# Substitutions in a minibinder against a Bacilli mRNA interferase

An exposed phenylalanine, set among leucines near the C-terminus, marked one end of the binding site on the target, an mRNA interferase from Bacilli. From this hydrophobic patch the site ran to a more polar surface of amide and hydroxyl side chains.

Target sequence: MAIKKDIKRGDIFFADLSPVVGSEQGGQRPVVIVQNNVGNQHSPTVIVAPITAKIAKPKLPTHVGLPAESVDTGIGKDSVILLEQIRTLDKRRLQDKIGTVPAELVVKIDQALFISLGLV

Starting design, a helical minibinder of 93 residues: SKLSKEQYSTLAARLNMLINFTFKYIPEKELIKAYKKIGEEYKKTGDAALARILGFKEIIDFKKIYKKIKKAMSKKLKKKFKKQMEKILKAVS

The predicted pose of the binder on its target:
Amino acid sequence: MAIKKDIKRGDIFFADLSPVVGSEQGGQRPVVIVQNNVGNQHSPTVIVAPITAKIAKPKLPTHVGLPAESVDTGIGKDSVILLEQIRTLDKRRLQDKIGTVPAELVVKIDQALFISLGLV
Amino acid sequence: SKLSKEQYSTLAARLNMLINFTFKYIPEKELIKAYKKIGEEYKKTGDAALARILGFKEIIDFKKIYKKIKKAMSKKLKKKFKKQMEKILKAVS
């Protein structure tokens, strides 16, 4: 029996972001899935953006705020999605799904990605 | 002269995200084929970023995408998109 996660764009998971190279060591970090659902269905890897509570409000045009009152996210405190820090991640590093971004924030995520990719 | 693993991971994610903004111009069959190739390359190398780059380079015809973008995007946006795509593809070649 193979255990497969149902992974959709906009889902929020805890993920093991152990660095291959760099200063961060293992441990759970919340991430939002930003890969399209064709990739989510057919690839062993996903693209994620990290979420941090170390800042409560966006500081850059590539940031999207997640208010504490957004209960659908499962985070429960003011936090920020960092679209300038997207990375490819093996699906096996995804742990529990904890929520989803609200539909109204998906537009802001797309705008932040647009900026991060140098398209504006 | 060589990209770090972190730089490669970011470039692979950026390539995929640029393709996502053109997703409607790429037949779903070609996207599925590219992602299946990514899976094959990942099994061979264990390198998720390299696998993503190889799958998209081998399957997706970026010249055809640029032609379709010419109709759909503003002149300024087309120029930026082309510049960013070419920058990524050059850096990983």

All structures and effects were computed, with each verdict resting on a modelled interface rather than a laboratory measurement. Each trial was compared with its parent, the best design up to that point.

## Trial 1: R52Y

R52Y, in binder helix 3, was predicted to be neutral. The arginine had hydrogen-bonded to target Q35, T45 and T88 and rested against I47. Tyrosine kept the bonds to Q35 and T45 and lay against T45 and T88, suggesting that this polar patch did not require a positive charge. The starting design remained the parent.

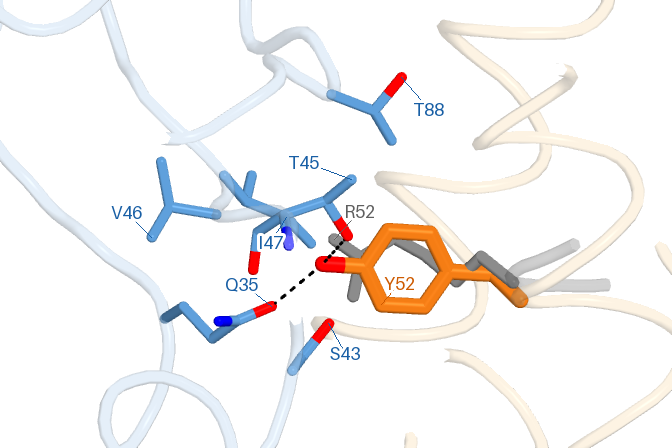
R52Y with target Q35, T45, I47 and T88, showing the old side chain in gray, the new one in orange and target residues in blue. Only one of the repeated predictions is pictured each time, with dashes for its possible hydrogen bonds; only those that persist from model to model count as bonds in the text.

## Trial 2: Y35I

The predicted effect of Y35I, in binder helix 2, was strongly negative. The tyrosine had covered target V38, G39, H42 and S43 and hydrogen-bonded to N36. The variant could not be placed reliably, so its contacts were unknown, but a short, branched side chain probably could not fill in for the broad ring. It was discarded.

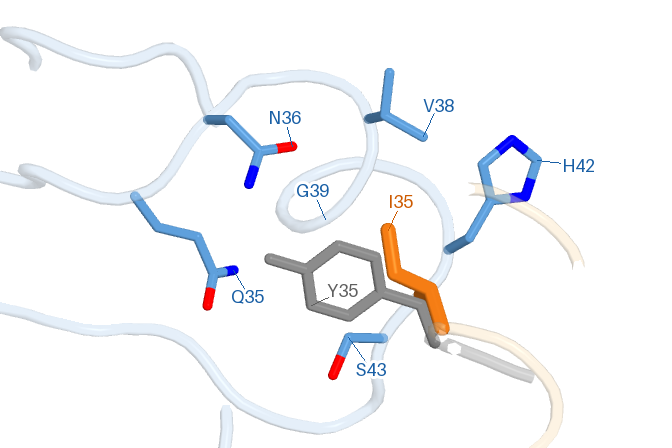
Y35I with target N36, V38, G39, H42 and S43.

## Trial 3: F23M

F23M, in binder helix 1, was predicted to be highly beneficial. Phenylalanine had touched target V38, whereas methionine lay against N36, and binder L31 took up the V38 contact. Binder Y42 also reached target T45, although binder S9 lost its bond to the target T88 backbone. The flexible methionine may have let helices 1 and 2 settle better around this ridge. The variant became the parent.

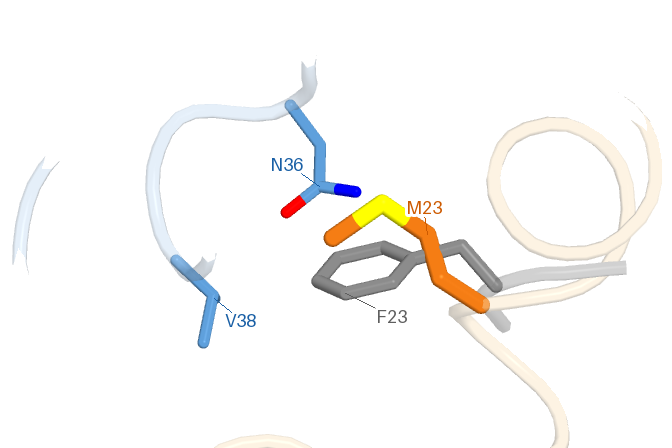
F23M beside target N36 and V38.

## Trial 4: M17Y and N20Y

Together, M17Y and N20Y in binder helix 1 were predicted to be very harmful. Y17 kept the methionine's contacts with target V34, L113 and L117 but exchanged I47 for I86. Binder Y20 bonded to target R9 and D110 in place of V34 and N36, while binder L18 lost target L117 and L119. The bulky rings may have displaced the helix, though neither could be blamed individually. The parent was kept.

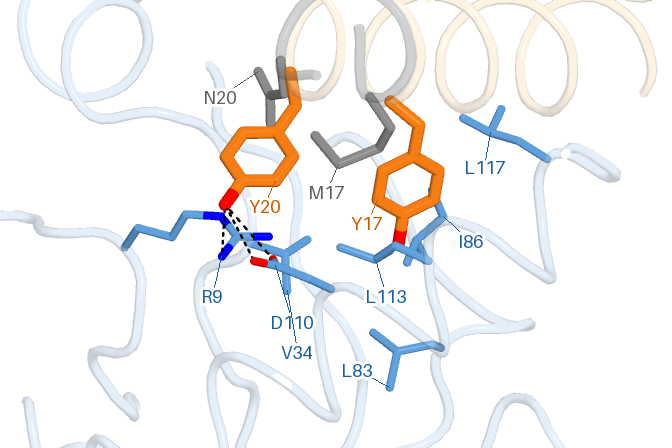
M17Y and N20Y among target R9, V34, I86, D110, L113 and L117.

## Trial 5: F21E and Q84R

Combining F21E in binder helix 1 with Q84R in helix 5 had a negative predicted effect. The phenylalanine had spanned target D110, L113, F114 and L117, of which glutamate retained only F114. Binder position 84 moved from target G118 to F114 and L119, bonding to the latter's backbone. A carboxylate on a largely hydrophobic patch, near an aspartate, was a plausible cause, but it was not tested alone. Neither substitution was retained.

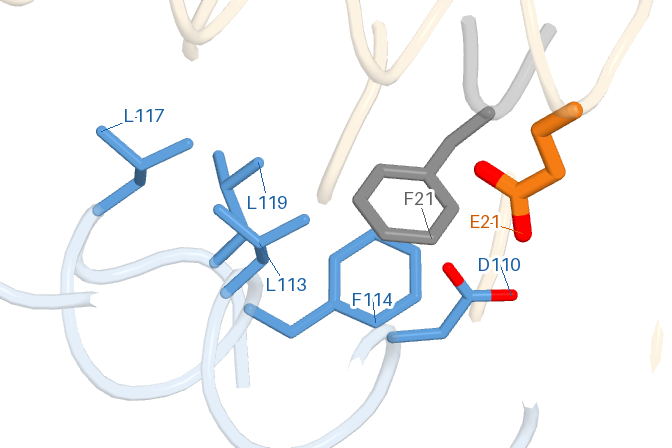
F21E with target D110, L113, F114, L117 and L119.

## Trial 6: I32L

I32L, in binder helix 2, was predicted to be deleterious. Leucine preserved the isoleucine's contact with target H42 and added V38, while binder Y35 stopped packing against target N36. Moving the side-chain branch may have disturbed the neighboring tyrosine, at a cost the added contact did not repay. Isoleucine stayed.

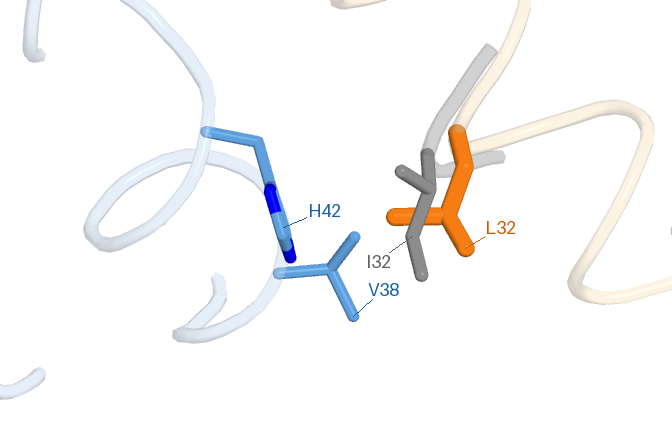
I32L next to target V38 and H42.

## Trial 7: K5I

K5I, early in binder helix 1, was predicted to be harmless. Neither the parent's lysine nor the isoleucine made a persistent contact with the target, which probably explained the tolerance. Binder S9 regained its bond to the target T88 backbone without evident benefit, and the parent was unchanged.

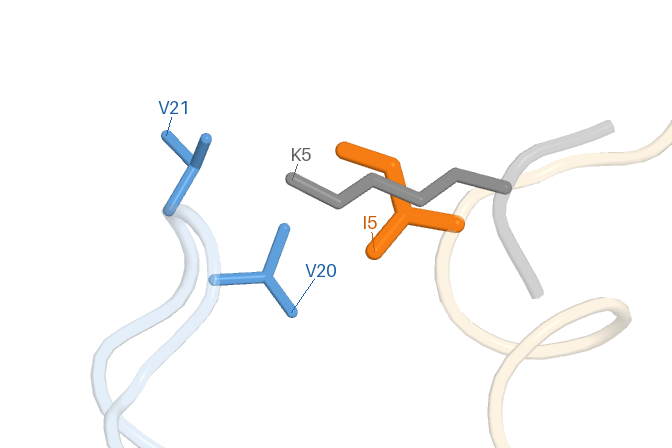
K5I with target V20 and V21.

## Trial 8: A48S and Q84Y

For A48S in binder helix 3 with Q84Y in helix 5, the predicted effect was strongly negative. Alanine had only grazed target T45 and T88; serine leaned on T45 and bonded to T88. At binder position 84, tyrosine met target L117 instead of G118. Meanwhile, binder R14 lost its bond to the target L117 backbone, and binder L18 lost target L117 and L119. The ring may have crowded helix 1 off these leucines, although the serine could also have contributed. Both were dropped.

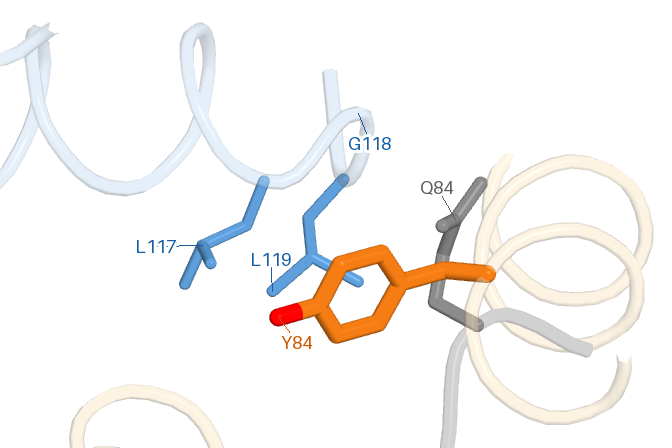
Q84Y beside target L117, G118 and L119.

## Trial 9: A12G and R52N

A12G in binder helix 1 and R52N in helix 3 were jointly predicted to be helpful. Alanine had made no lasting contact, and glycine just brushed target T88. Of the arginine's bonds to target Q35, T45 and T88, asparagine kept only that to T45. However, binder N16 now bonded to target Q35, and the binder A13 backbone to target T88.

Smaller residues may have allowed helix 1 a closer approach, even though binder E6 came near the like-charged target E24. The pair was carried forward, with the share of each unresolved.

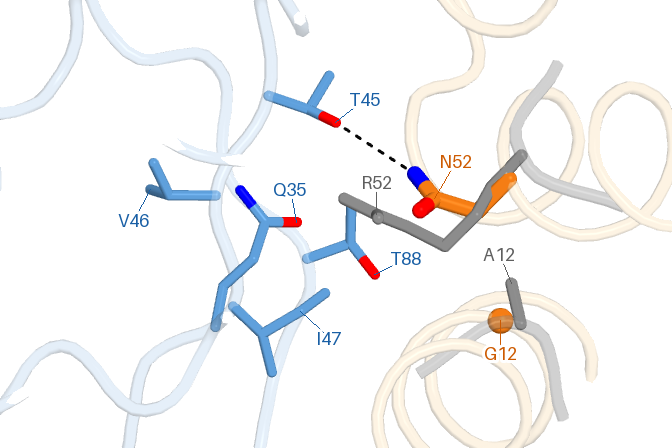
R52N and A12G with target Q35, T45, I47 and T88.

## Trial 10: R14W and Y35N

R14W in binder helix 1, paired with Y35N in helix 2, was predicted to be severely deleterious. Tryptophan touched target I86 and L117 but lacked the arginine's bonds to the S116 and L117 backbone. Binder N35 reached target H42 and S43, giving up N36, V38 and G39. Either loss could have mattered, and the second was consistent with the result for Y35I. The pair was rejected.

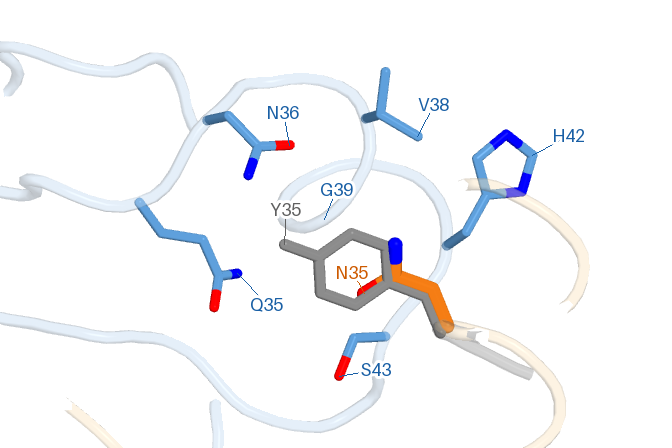
Y35N with target N36, V38, G39, H42 and S43.

## Trial 11: N16E and I32E

The predicted effect of N16E in binder helix 1 with I32E in helix 2 was negative. E16 still lay against target Q35 and I47 but lost the asparagine's hydrogen bond to Q35. Binder E32, like the isoleucine, touched target H42. Glutamate lacks an amide's hydrogen-bond donor and is costly to shield from water, so similar contacts may have concealed poorer chemistry at either position. The parent stood.

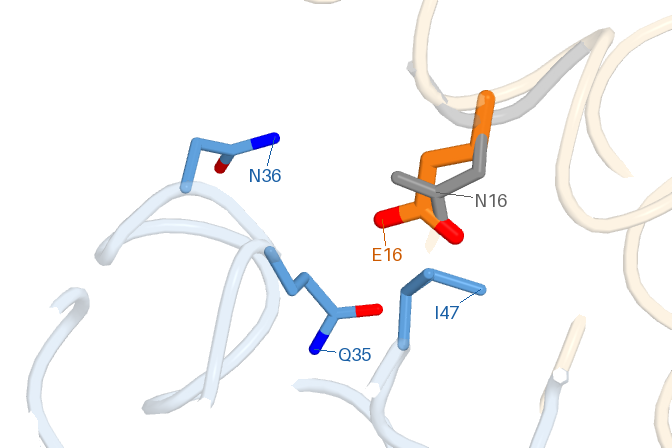
N16E near target Q35, N36 and I47.

## Trial 12: I38Q and L77W

I38Q in binder helix 2 and L77W in helix 5 were predicted to be very harmful in combination. Glutamine bonded to target S43 and T45, which isoleucine had scarcely reached, and tryptophan kept the leucine's contact with target F114. Binder A13, however, lost its contact with target I47 and its backbone bond to T88. This suggested that one or both substitutions had shifted helix 1, and neither was kept.

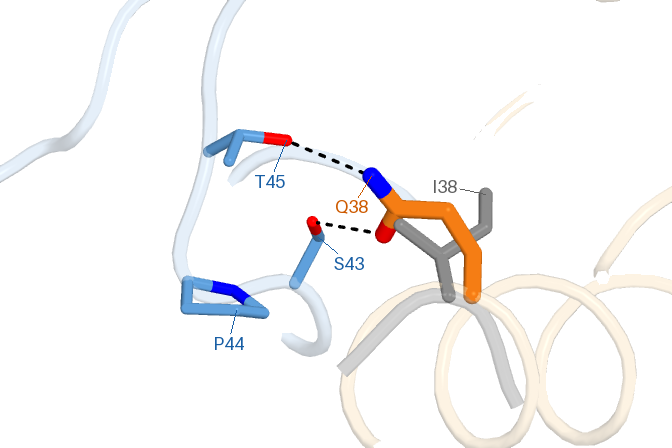
I38Q alongside target S43, P44 and T45.

## Trial 13: A49G

A49G, in binder helix 3, had a positive predicted effect. Alanine and glycine alike only skimmed target T88, but binder S9 gained hydrogen bonds to that threonine, including a backbone-to-backbone bond. Removing the methyl group apparently acted indirectly, perhaps by making room for helix 1 to meet the target strand. This design became the parent.

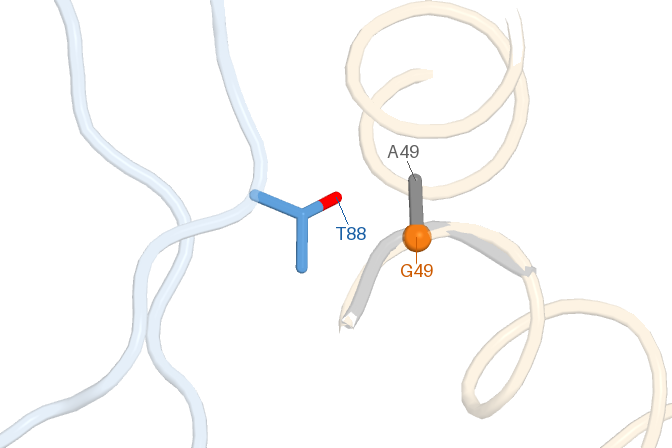
A49G and target T88.

## Trial 14: S9N and L77I

S9N in binder helix 1 with L77I in helix 5 was predicted to be neutral. Asparagine lost the backbone-to-backbone bond with target T88, kept the other bonds to it and added one to R87. Isoleucine touched target F114 as leucine had. Binder N20 also gained bonds to target V34 and N36, while binder A48 lost target T45. Gains and losses appeared to balance, and the parent was retained.

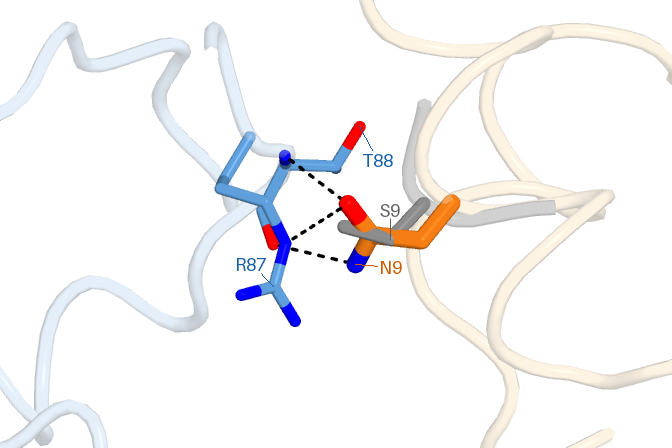
S9N beside target R87 and T88.

## Trial 15: S9N and R14K

Pairing S9N with R14K, both in binder helix 1, was predicted to be harmless. N9 again kept part of the bonding to target T88, and binder N20 again bonded to target V34 and N36. Lysine stayed against target L117 without the arginine's bonds to the S116 and L117 backbone. Those bonds therefore seemed dispensable, at least in this combination. The pair was not adopted.

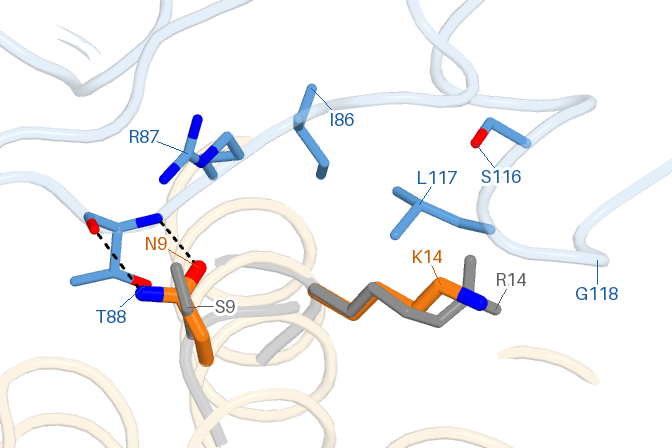
R14K and S9N with target R87, T88, S116 and L117.

## Trial 16: A13I and I38K

A13I in binder helix 1 plus I38K in helix 2 had a large negative predicted effect. I13 kept the alanine's contacts with target I86 and R87 but lost I47 and the backbone bond to T88. Binder S9 lost its bonds to target T88 too. At binder position 38, lysine replaced marginal contacts with bonds to target Q35 and T45. Added bulk may have pried helix 1 from the strand, though the two effects could not be separated. Both substitutions were discarded.

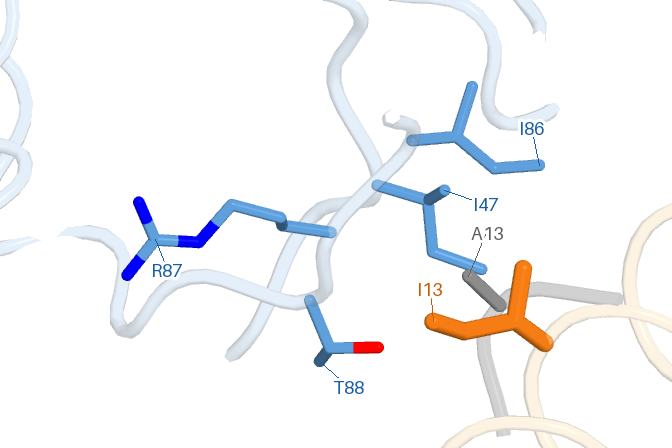
A13I among target I47, I86, R87 and T88.

## Trial 17: Y35F

Y35F, in binder helix 2, was predicted to be neutral. Phenylalanine could not hydrogen-bond to target N36 but rested against it and still covered V38, G39, H42 and S43. Set beside Y35I, this implied that the ring mattered much more than the hydroxyl. The parent kept its tyrosine.

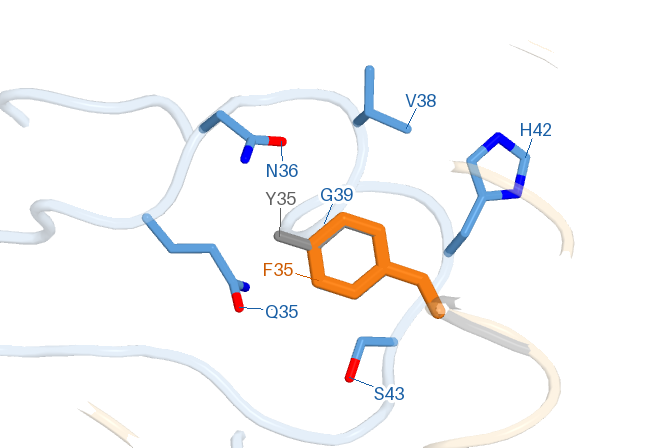
Y35F with target N36, V38, G39, H42 and S43.

## The design with A12G, F23M, A49G and R52N

The best design carried F23M, the A12G and R52N pair, and A49G. Its interface was modelled with confidence, and its predicted advantage over the starting design was large.

Final sequence: SKLSKEQYSTLGARLNMLINFTMKYIPEKELIKAYKKIGEEYKKTGDAGLANILGFKEIIDFKKIYKKIKKAMSKKLKKKFKKQMEKILKAVS

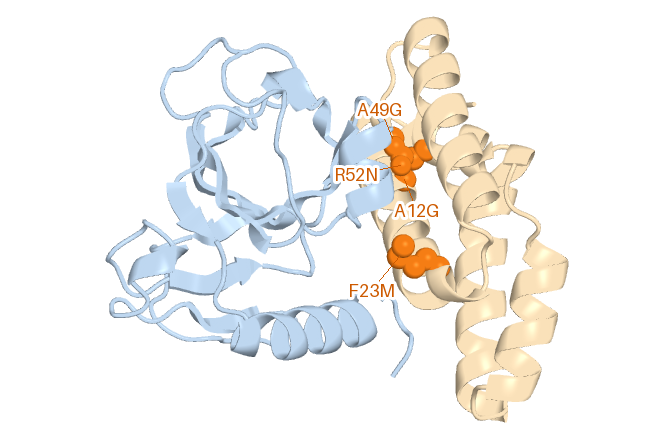
The final complex, with the target in pale blue, the binder in pale orange and side chains that differ from the start as orange spheres.

The predictions favored a binder that covered the target's nonpolar surfaces closely. Binder M17, L18 and F21, supported by L77 and F81, supplied hydrophobic side chains to the patch formed by target L113, F114, L117 and L119. Across target N36 to S43, the preferred binder residues were an aromatic at position 35, methionine over phenylalanine at 23, and isoleucine over leucine at 32.

Around target T88, the predictions favored small residues, with binder G12, A13 and G49 accompanying backbone hydrogen bonds from helix 1 to the strand. Uncharged polar groups suited the adjoining surface, where binder N16, N52 and Y42 bonded to target Q35, T45 and D90, respectively. The binder tolerated isoleucine at position 5 and, in pairs, asparagine at 9, lysine at 14 and isoleucine at 77.

The clearest change to avoid was loss of the ring at binder position 35. On the weaker evidence of paired substitutions, the predictions also disfavored glutamate at 16, 21 or 32, long polar side chains at 38, and added bulk at 13, 17 or 20 or a ring at 84. Several such variants gained hydrogen bonds and still fared much worse, so the predictions favored keeping helix 1 seated against target T88 and L117 over adding polar contacts elsewhere.